Q: The target is a heavy-metal-associated domain-containing protein from Flavobacteriaceae.

Target sequence: MKAIANIKNLQCEEGKNRIIRNLHRILDIRILDIDVENGMMFFLYASPIALQQVKQELQRIGYPMQSCKYPEPLSPKTYGGGQTTELASA

Starting antibody Fv, numbered sequentially along each chain: VH: QVQLQQSGPRLVRPSQTLSLTCAISGDSISRRFVFWSWIRQSPSRGLEWLGRTWVYNSGGNDYAVSVKSRITVNPDTSRNQFTLQLNSVTPEDTALYYCAREDLSHFKMASDYFDYWGQGTLVTVSS VL: QSALTQPASVSGSPGQSITISCTGTSSDVSYIDYVNWYQQHPDKAPKVLLYEVSVRPSGVSSRFSGSKSGNTASLTISGLQAEDQADYHCSSLTSKFIWVFGGGTKLTVL

Predicted complex (target, then binder):
């Protein structure tokens, strides 16, 4: 599953690097990008447990997740309104 | 539009390295939230994902467990292409090899798929 | 053996509906909601028909539909046409974010 998280206190490259080092310990995630300018992290997670581990670790190191958006699984005839936003890539 | 063009030798001897190239047009190998993959197909195993590379955010690779000890996928940003190297090949590595794009940039979707594929290269491993 | 099991072949007559199954056979295939379906004509690369079990990309006929029940995803082709004769592959994402494919199903239109 894809997720977009707003990260409190993420203001510089040092913060980004600290997040990367500490989240490396979590096995079932993949960080796609950390956007320092907007205080956001884009990542994949394999289970609700992995998502919870990300939340707990971020809080422990002083970069608490303020909000998290992820799409709901789609039904056959409806693209569900998930907790995700469309991301335009460059 | 987007096109993936493959090249490389079609005959490789056992114990040598299989090497293929995938050239990208209509897109950039460095584009954010895009993975670039190699997939092979044989009658005995069907389609088999081998691995991926990406360039953005310091780059990285993921490899299938079955080939992890022998595979390398490398991007070449100056030529807008990526390569497959598979070491120590045996006749069991004989297959039709594809490169493919996996575009994760559409965050309304919970998952993604391989939307563009190369034309395929049949590689035979024999003496 | 693949972690996704498909029937080796199915057949149907023009105008009929057919269903191709894809069953997860190990705990590593825990995200059946990430099942994609690909159509592959002879000597051509696969082309995506469905992703996320049931979602059609732009340009894919509404004759192709998908569903799931438990560890089994299904592709249904309604109003079968001669052009539907092809190989059909399911794929799923593992908990390590790697792709696995089913063994493929050859559809013959009689």
């Amino acid at each position: 599953m894809k997720a977009i998280a707003n990260i409190k206190n993420l203001q510089c490259e040092e913060g980004k690097n600290r997040i990367i080092r500490n989240l490396h310990r979590i096995l079932d995630i993949r960080i796609l990008d950390i956007d320092v300018e907007n205080g956001m992290m884009f990542f994949l997670y394999a289970s609700p447990i992995a998502l919870q581990q990300v939340k707990q670790e971020l809080q422990r190191i002083g970069y608490p997740m303020q909000s998290c958006k992820y799409p709901e699984p789609l039904s056959p005839k409806t693209y569900g309104g998930g907790q995700t936003t469309e991301l335009a890539s460059a | 539009q987007v096109q993936l063009q493959q090249s490389g030798p079609r005959l490789v001897r056992p114990s040598q390295t299989l090497s293929l190239t995938c050239a990208i047009s209509g897109d950039s190998i460095s584009r954010r939230f895009v993975f670039w993959s190699w997939i092979r197909q044989s009658p005995s195993r069907g389609l088999e994902w081998l691995g991926r590379t990406w360039v953005y955010n310091s780059g990285g690779n993921d490899y299938a467990v079955s080939v992890k000890s022998r595979i390398t996928v490398n991007p070449d940003t100056s030529r807008n292409q990526f390569t497959l190297q598979l070491n120590s090949v045996t006749p069991e590595d004989t297959a039709l090899y594809y490169c493919a794009r996996e575009d994760l940039s559409h965050f309304k979707m919970a998952s993604d798929y391989f939307d563009y594929w190369g034309q395929g290269t049949l590689v035979t491993v024999s003496s | 053996q693949s972690a996704l099991t498909q029937p080796a072949s199915v057949s149907g007559s023009p105008g009929q509906s057919i269903t191709i199954s894809c069953t997860g056979t190990s705990s590593d295939v825990s995200y059946i909601d990430y099942v994609n379906w690909y159509q592959q004509h002879p000597d051509k690369a696969p082309k995506v028909l469905l992703y996320e079990v049931s979602v059609r990309p732009s340009g894919v006929s509404s004759r192709f539909s998908g569903s799931k029940s438990g560890n089994t995803a299904s592709l249904t082709i309604s109003g079968l046409q001669a052009e539907d004769q092809a190989d059909y592959h399911c794929s799923s994402l593992t908990s390590k974010f790697i792709w696995v494919f089913g063994g493929g199903t050859k559809l013959t239109v009689l």

A: All structures and binding outcomes here are computed predictions, not measurements.

Q: The first round puts tryptophan in place of heavy Tyr56, which grazes target Leu32, and methionine in place of light Phe97, which rests against target Asp28, Ile29, Arg30, Leu44, Tyr45 and Ala46. Is weaker binding predicted than with the start, our template?

A: Yes, far weaker binding is predicted, so the template stays. No reliable pose emerges to explain why. Flexible methionine may cover that broad patch less well than a flat ring, but either change could be responsible.

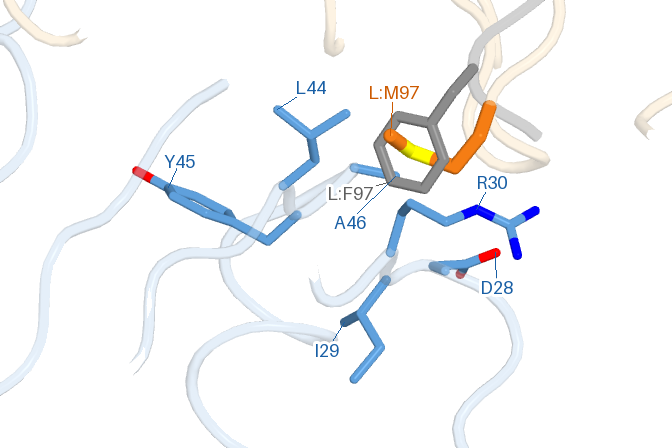
Methionine (orange) in place of light Phe97 (gray), with target residues in blue, including Ile29, Arg30 and Leu44. Each close-up shows one of several predicted models, with close polar atoms joined by dashes; the discussion ignores those that don't recur across predictions.

Q: Next come valine in place of heavy Phe33, which lies against target Leu32, Asp33 and Phe42, and alanine in place of light Val55, which has no stable contact. What is the expected effect on affinity?

A: None to speak of is predicted, and neither change is kept. Valine retains target Leu32 and Asp33, while alanine brushes Leu74. The pose shifts and heavy Tyr56 hydrogen-bonds to the target's Leu32 backbone, perhaps offsetting the lost Phe42 contact.

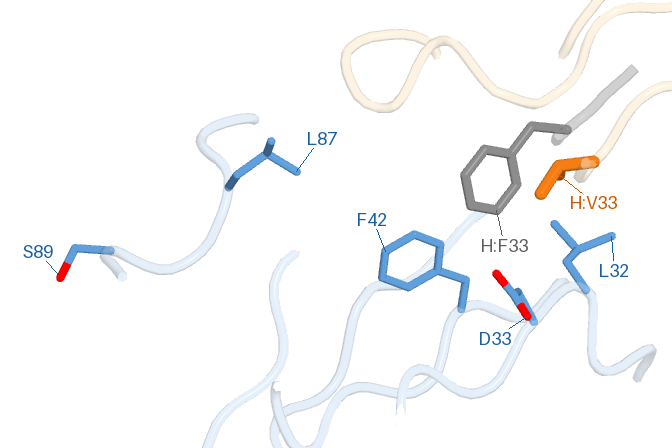
Valine in place of heavy Phe33, with target Leu32, Asp33 and Phe42.

Q: Another variant has alanine in place of heavy Arg32, which forms a salt bridge with target Asp33, and lysine in place of light Phe97 on the target's Ile29 and Leu44 patch. Would dropping it mean missing a better predicted binder?

A: No, drop it; predicted binding declines sharply, with no dependable pose. Removing a salt bridge and pressing a charge against nonpolar side chains could both be costly.

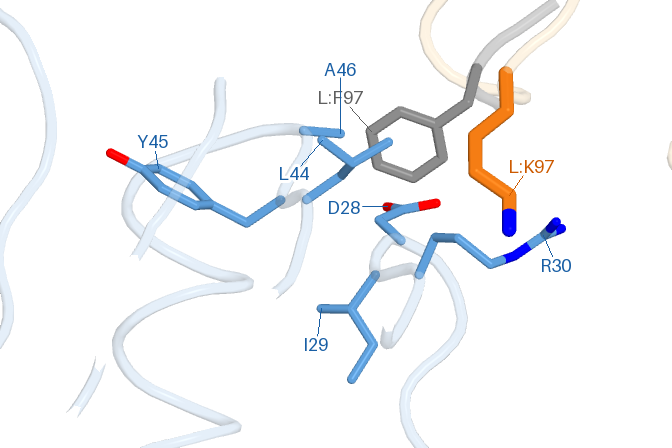
Lysine in place of light Phe97, overlaid on the earlier pose, with target Asp28, Arg30 and Leu44.

Q: Take tyrosine in place of heavy Phe33, beside target Leu32, Asp33 and Phe42, and glutamine in place of heavy Leu104, which meets target Lys2 through packing and a backbone hydrogen bond. Is this variant expected to bind less well than the template?

A: Yes, much weaker binding is expected, and the template stands. The pose is too uncertain to interpret, though both changes add polar groups, which are costly to bury without partners.

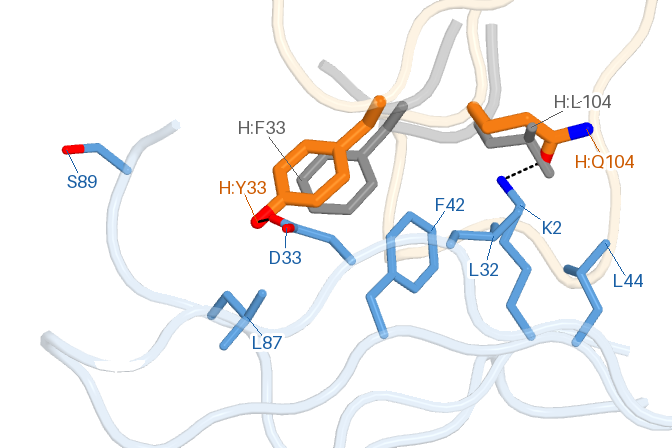
Tyrosine in place of heavy Phe33 and glutamine in place of heavy Leu104, with target Lys2, Leu32 and Phe42.

Q: What is expected from asparagine in place of heavy His106, which has a backbone hydrogen bond with target Lys2, plus lysine in place of light Val55, which lacks a steady partner?

A: An increase in predicted affinity, making this the template. Asparagine keeps the backbone bond, and lysine finds no lasting contact. The pose shifts, but these contacts do not explain the gain.

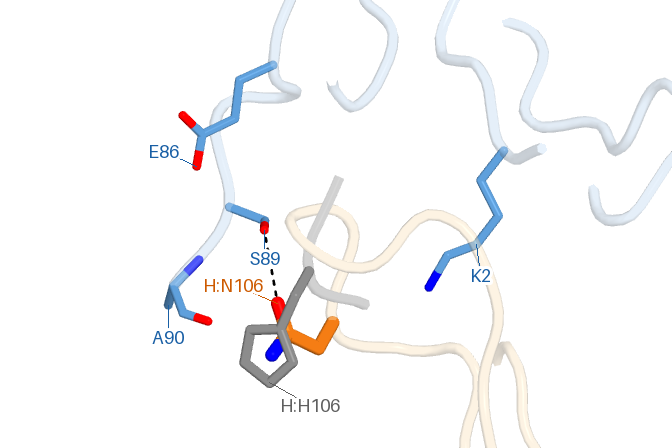
Asparagine in place of heavy His106, with target Lys2 and Glu86.

Q: Now take leucine in place of heavy Phe33 and proline in place of heavy Phe107. Both rings touch target Leu32 and Phe42; the first also meets Asp33, the second Lys2 and Ile4. Would skipping this lose a design predicted to bind better?

A: No, skip it; modelled binding declines. The pose moves, and heavy Tyr56 gains a hydrogen bond to the target's Leu32 backbone. Leucine preserves its position's contacts, but proline only skims target Ile4 and Leu87, so lost packing there seems the likelier cause.

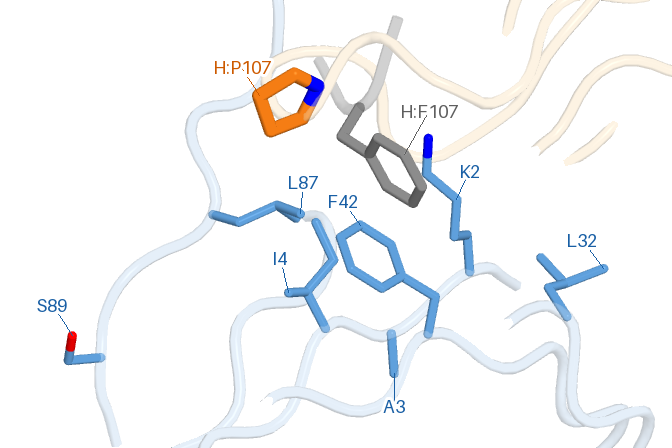
Proline in place of heavy Phe107, with target Lys2, Ile4, Leu32 and Phe42.

Q: Consider phenylalanine in place of light Tyr31, which contacts target Ala46 and hydrogen-bonds to its backbone, and tyrosine in place of light Phe97, over target Ile29 and Leu44. Is weaker binding expected?

A: Yes, a large loss is predicted, with no trustworthy pose, so neither is adopted. One change removes a bonding hydroxyl, and the other adds a hydroxyl where it may not fit. Their effects cannot be separated.

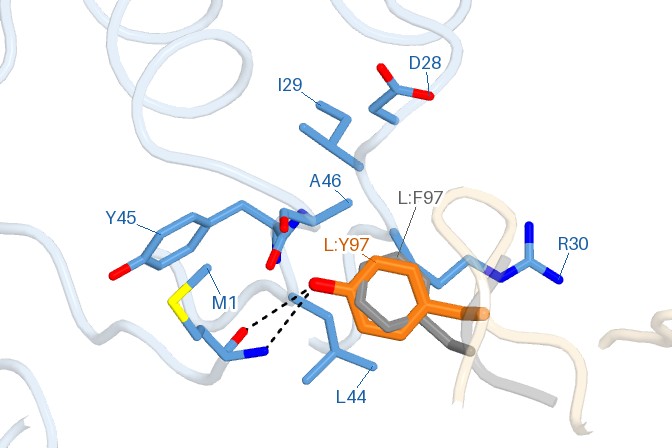
Tyrosine in place of light Phe97, with target Ile29, Leu44 and Ala46.

Q: How is affinity expected to move with arginine in place of both heavy Asn106, backbone-bonded to target Lys2, and light Phe97, whose patch includes target Arg30 and Leu44?

A: A steep decrease is expected, leaving the template as it is. Without a credible pose, I can only suggest that positive charges sit poorly near target Lys2 and Arg30, or that the ring is missed.

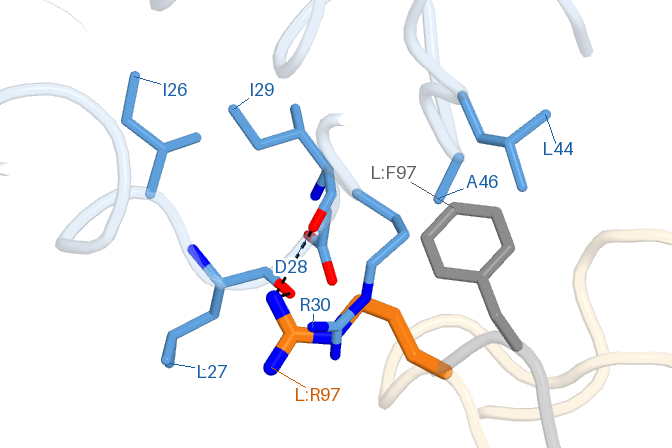
Arginine in place of light Phe97, with target Asp28, Arg30 and Leu44.

Q: This round has glutamate in place of light Ser30, isoleucine in place of light Tyr31 and valine in place of light Lys96. The serine has no steady contact, the tyrosine holds target Ala46, and the lysine pairs with target Asp28. Would dropping it mean missing a better predicted binder?

A: Yes, keep it; it is predicted to bind better and becomes the template. Glutamate has no stable partner, isoleucine grazes target Ala46, and valine brushes Leu27 and Arg30. A hydrogen bond and a salt bridge disappear, so the contacts leave the improvement unexplained.

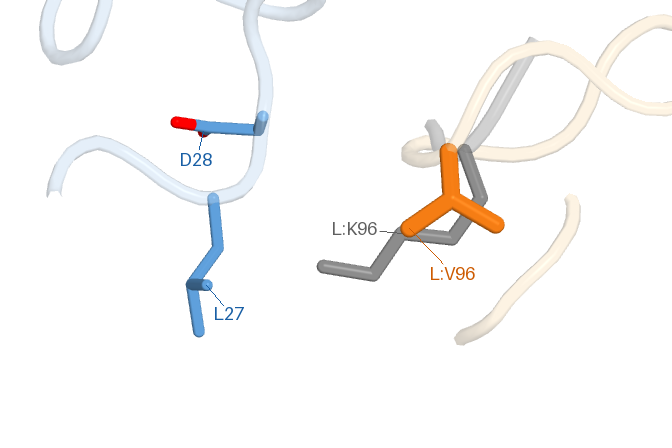
Valine in place of light Lys96, with target Leu27 and Asp28.

Q: Next are valine in place of heavy Phe107, which covers target Lys2, Ile4, Leu32 and Phe42, and glutamine in place of light Asp33, which just reaches target Leu74. Is this variant predicted to bind less well?

A: Yes, far weaker binding is predicted, so the template holds. Valine packs only against target Ile4, and glutamine skims Met1. As the pose shifts, heavy Phe33 loses target Leu32 and heavy Ala110 loses its backbone bond with target Lys2. Valine is probably too small to span these strands, though glutamine may contribute.

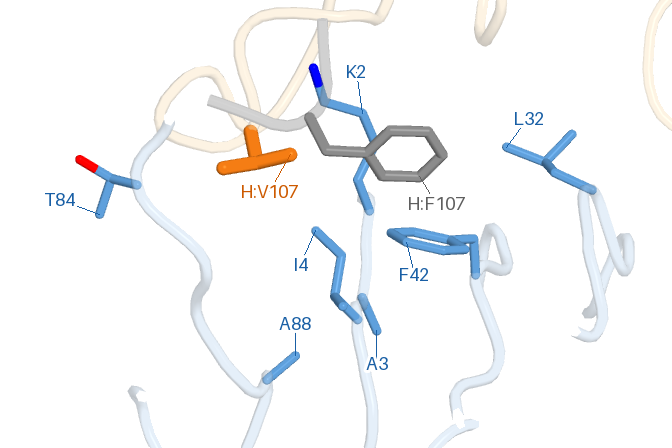
Valine in place of heavy Phe107, with target Lys2, Ile4, Leu32 and Phe42.

Q: What is expected from leucine in place of heavy Phe33, against target Leu32, Asp33 and Phe42, with glutamate in place of heavy Ala110, which touches target Pro71 and bonds backbone to backbone with Lys2?

A: A decrease in computed affinity, so neither carries forward. Leucine loses target Asp33; glutamate keeps Pro71 but loses the Lys2 bond. Heavy Leu104 leaves target Leu44, while heavy Asn57 and Phe107 trade target Leu32 for Lys16 and Ala3, respectively. A looser hold on the strands may explain the decline.

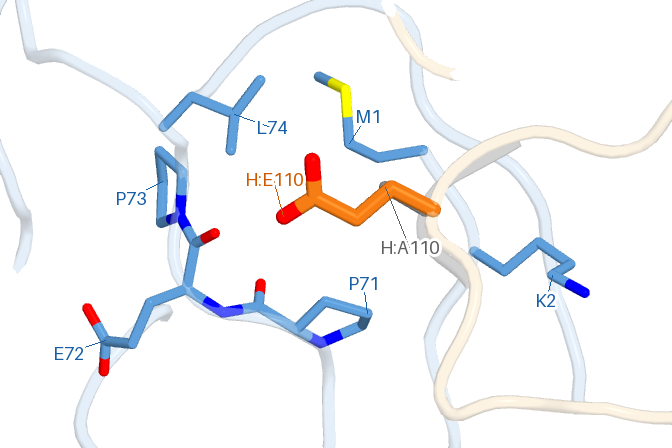
Glutamate in place of heavy Ala110, with target Lys2, Pro71 and Glu72.

Q: Take aspartate in place of heavy Phe33, tyrosine in place of light Ile31 and isoleucine in place of light Phe97. The rings cover the target's Leu32 and Leu44 patches, respectively, and light Ile31 grazes target Ala46. Would omitting this forfeit a design expected to bind better?

A: No, omit it; predicted binding falls heavily. Aspartate keeps target Phe42 but sits near target Asp33, suggesting repulsion. Tyrosine makes no steady contact, and isoleucine keeps its patch except for target Arg30. Heavy Tyr56 picks up target Leu32 as heavy Phe107 leaves it for target Ala3 and Lys69. No single change can be blamed.

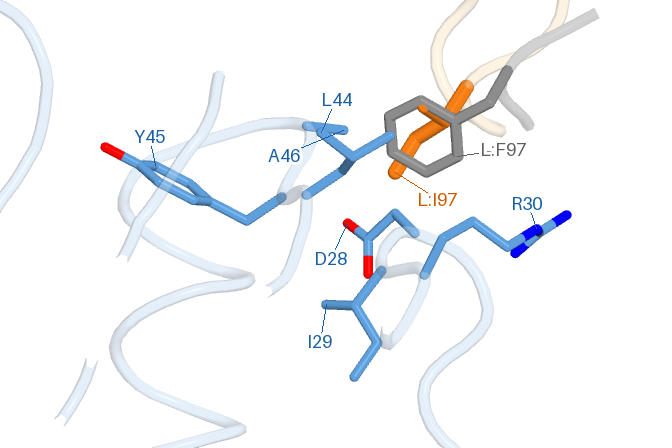
Isoleucine in place of light Phe97, with target Ile29, Arg30 and Leu44.

Q: Now come phenylalanine in place of heavy Trp54, which brushes target Arg30, and serine in place of light Glu30, which has no lasting contact. Is weaker binding expected?

A: No, better binding is expected, and this becomes the template. Phenylalanine settles against target Leu32, and serine skims Ala46. Heavy Phe35 and Tyr56 gain packing with target Leu44 and Asp33, respectively, and heavy Asn57 moves its hydrogen bond from the target's Leu32 backbone to Lys16. Heavy Arg52 no longer crowds the like-charged target Arg30. The smaller ring may permit a closer fit, although its effect is not isolated.

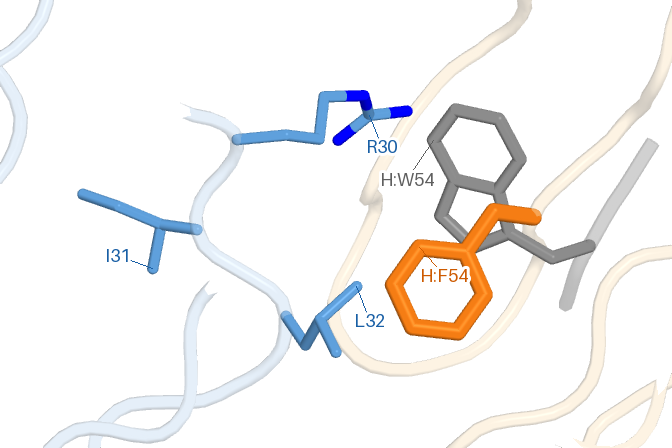
Phenylalanine in place of heavy Trp54, with target Arg30, Ile31 and Leu32.

Q: What is the expected effect of glutamate in place of heavy Phe33, on target Leu32, Asp33 and Phe42, plus glutamine in place of heavy Met109, backbone-bonded to target Lys2?

A: A large drop in predicted affinity, so the template remains. Glutamine keeps the bond, but glutamate retains only target Phe42. In the shifted pose, heavy Phe107 exchanges target Leu32 for Lys69 and Tyr70, and heavy Asn57 and Ala110 lose target Lys16 and Pro71, respectively. An acid probably fits poorly on a greasy patch bordered by target Asp33.

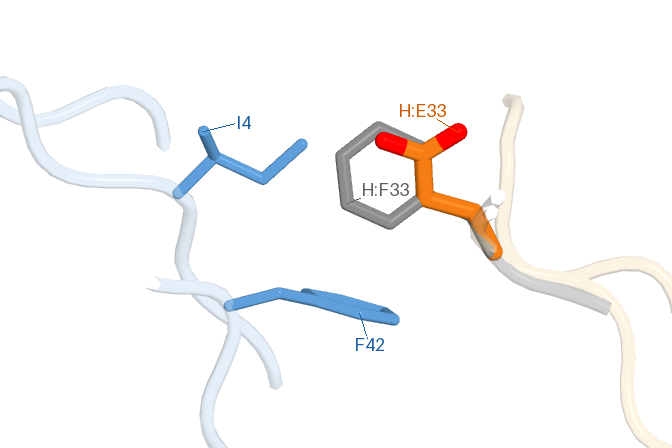
Glutamate in place of heavy Phe33, with the old binder overlaid on the new pose, beside target Ile4 and Phe42.

Q: Consider tryptophan in place of heavy Met109, with its backbone bond to target Lys2, and lysine in place of light Ser95, which lightly touches target Asp28 and Ala46. Would dropping this mean missing a better predicted binder?

A: No, drop it; computed binding declines. Both positions keep those contacts, but heavy Phe107 loses target Leu32 and light Tyr34 loses target Leu74. The added bulk may disturb neighbouring packing.

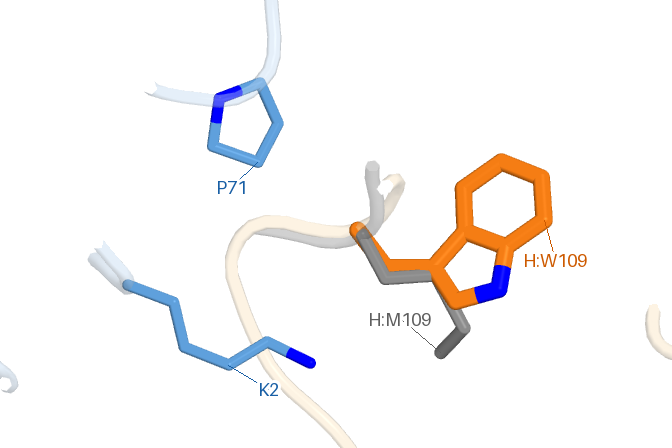
Tryptophan in place of heavy Met109, with target Lys2 and Pro71.

Q: Which design ranks highest overall?

A: The template from round thirteen, predicted to bind far better than the start, with a confidently modelled interface. It carries heavy Phe54 and Asn106, and light Ile31, Lys55 and Val96.

Its sequence: VH: QVQLQQSGPRLVRPSQTLSLTCAISGDSISRRFVFWSWIRQSPSRGLEWLGRTFVYNSGGNDYAVSVKSRITVNPDTSRNQFTLQLNSVTPEDTALYYCAREDLSNFKMASDYFDYWGQGTLVTVSS VL: QSALTQPASVSGSPGQSITISCTGTSSDVSIIDYVNWYQQHPDKAPKVLLYEVSKRPSGVSSRFSGSKSGNTASLTISGLQAEDQADYHCSSLTSVFIWVFGGGTKLTVL

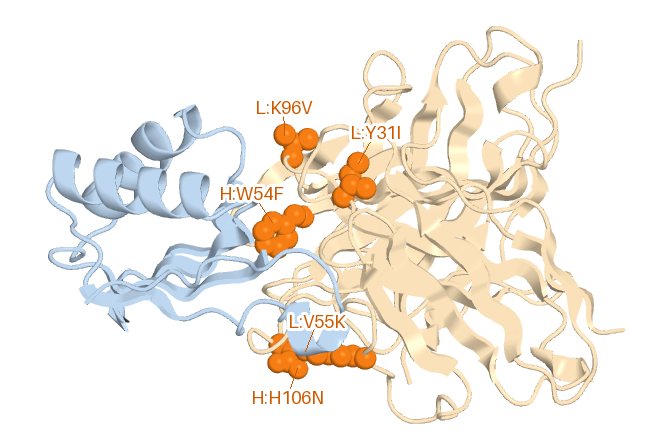
The whole final complex, with the target pale blue, the binder pale orange and side chains that differ from the start as orange spheres.

Q: What does this target want from a binder?

A: The predictions favor hydrophobic cover across the target's strands. Heavy Phe33, Phe35, Phe54, Leu104 and Phe107 gather around target Leu32, and light Phe97 spans the target's Ile29 and Leu44 patch. Around them, heavy Arg32, Asp62 and Asp112 form salt bridges with target Asp33, Arg30 and Lys2, respectively. Target Lys2 also takes backbone hydrogen bonds from heavy positions 104, 106 and 109.

They favor keeping phenylalanine at light 97 and heavy 107: every variant replacing either ranks lower, though always with another change alongside. Heavy 33 appears to accept a smaller nonpolar residue such as valine. The choices to avoid seem to be acids at heavy 33, positive charge at light 97, small side chains at heavy 107, and extra bulk that draws heavy Phe107 away from target Leu32.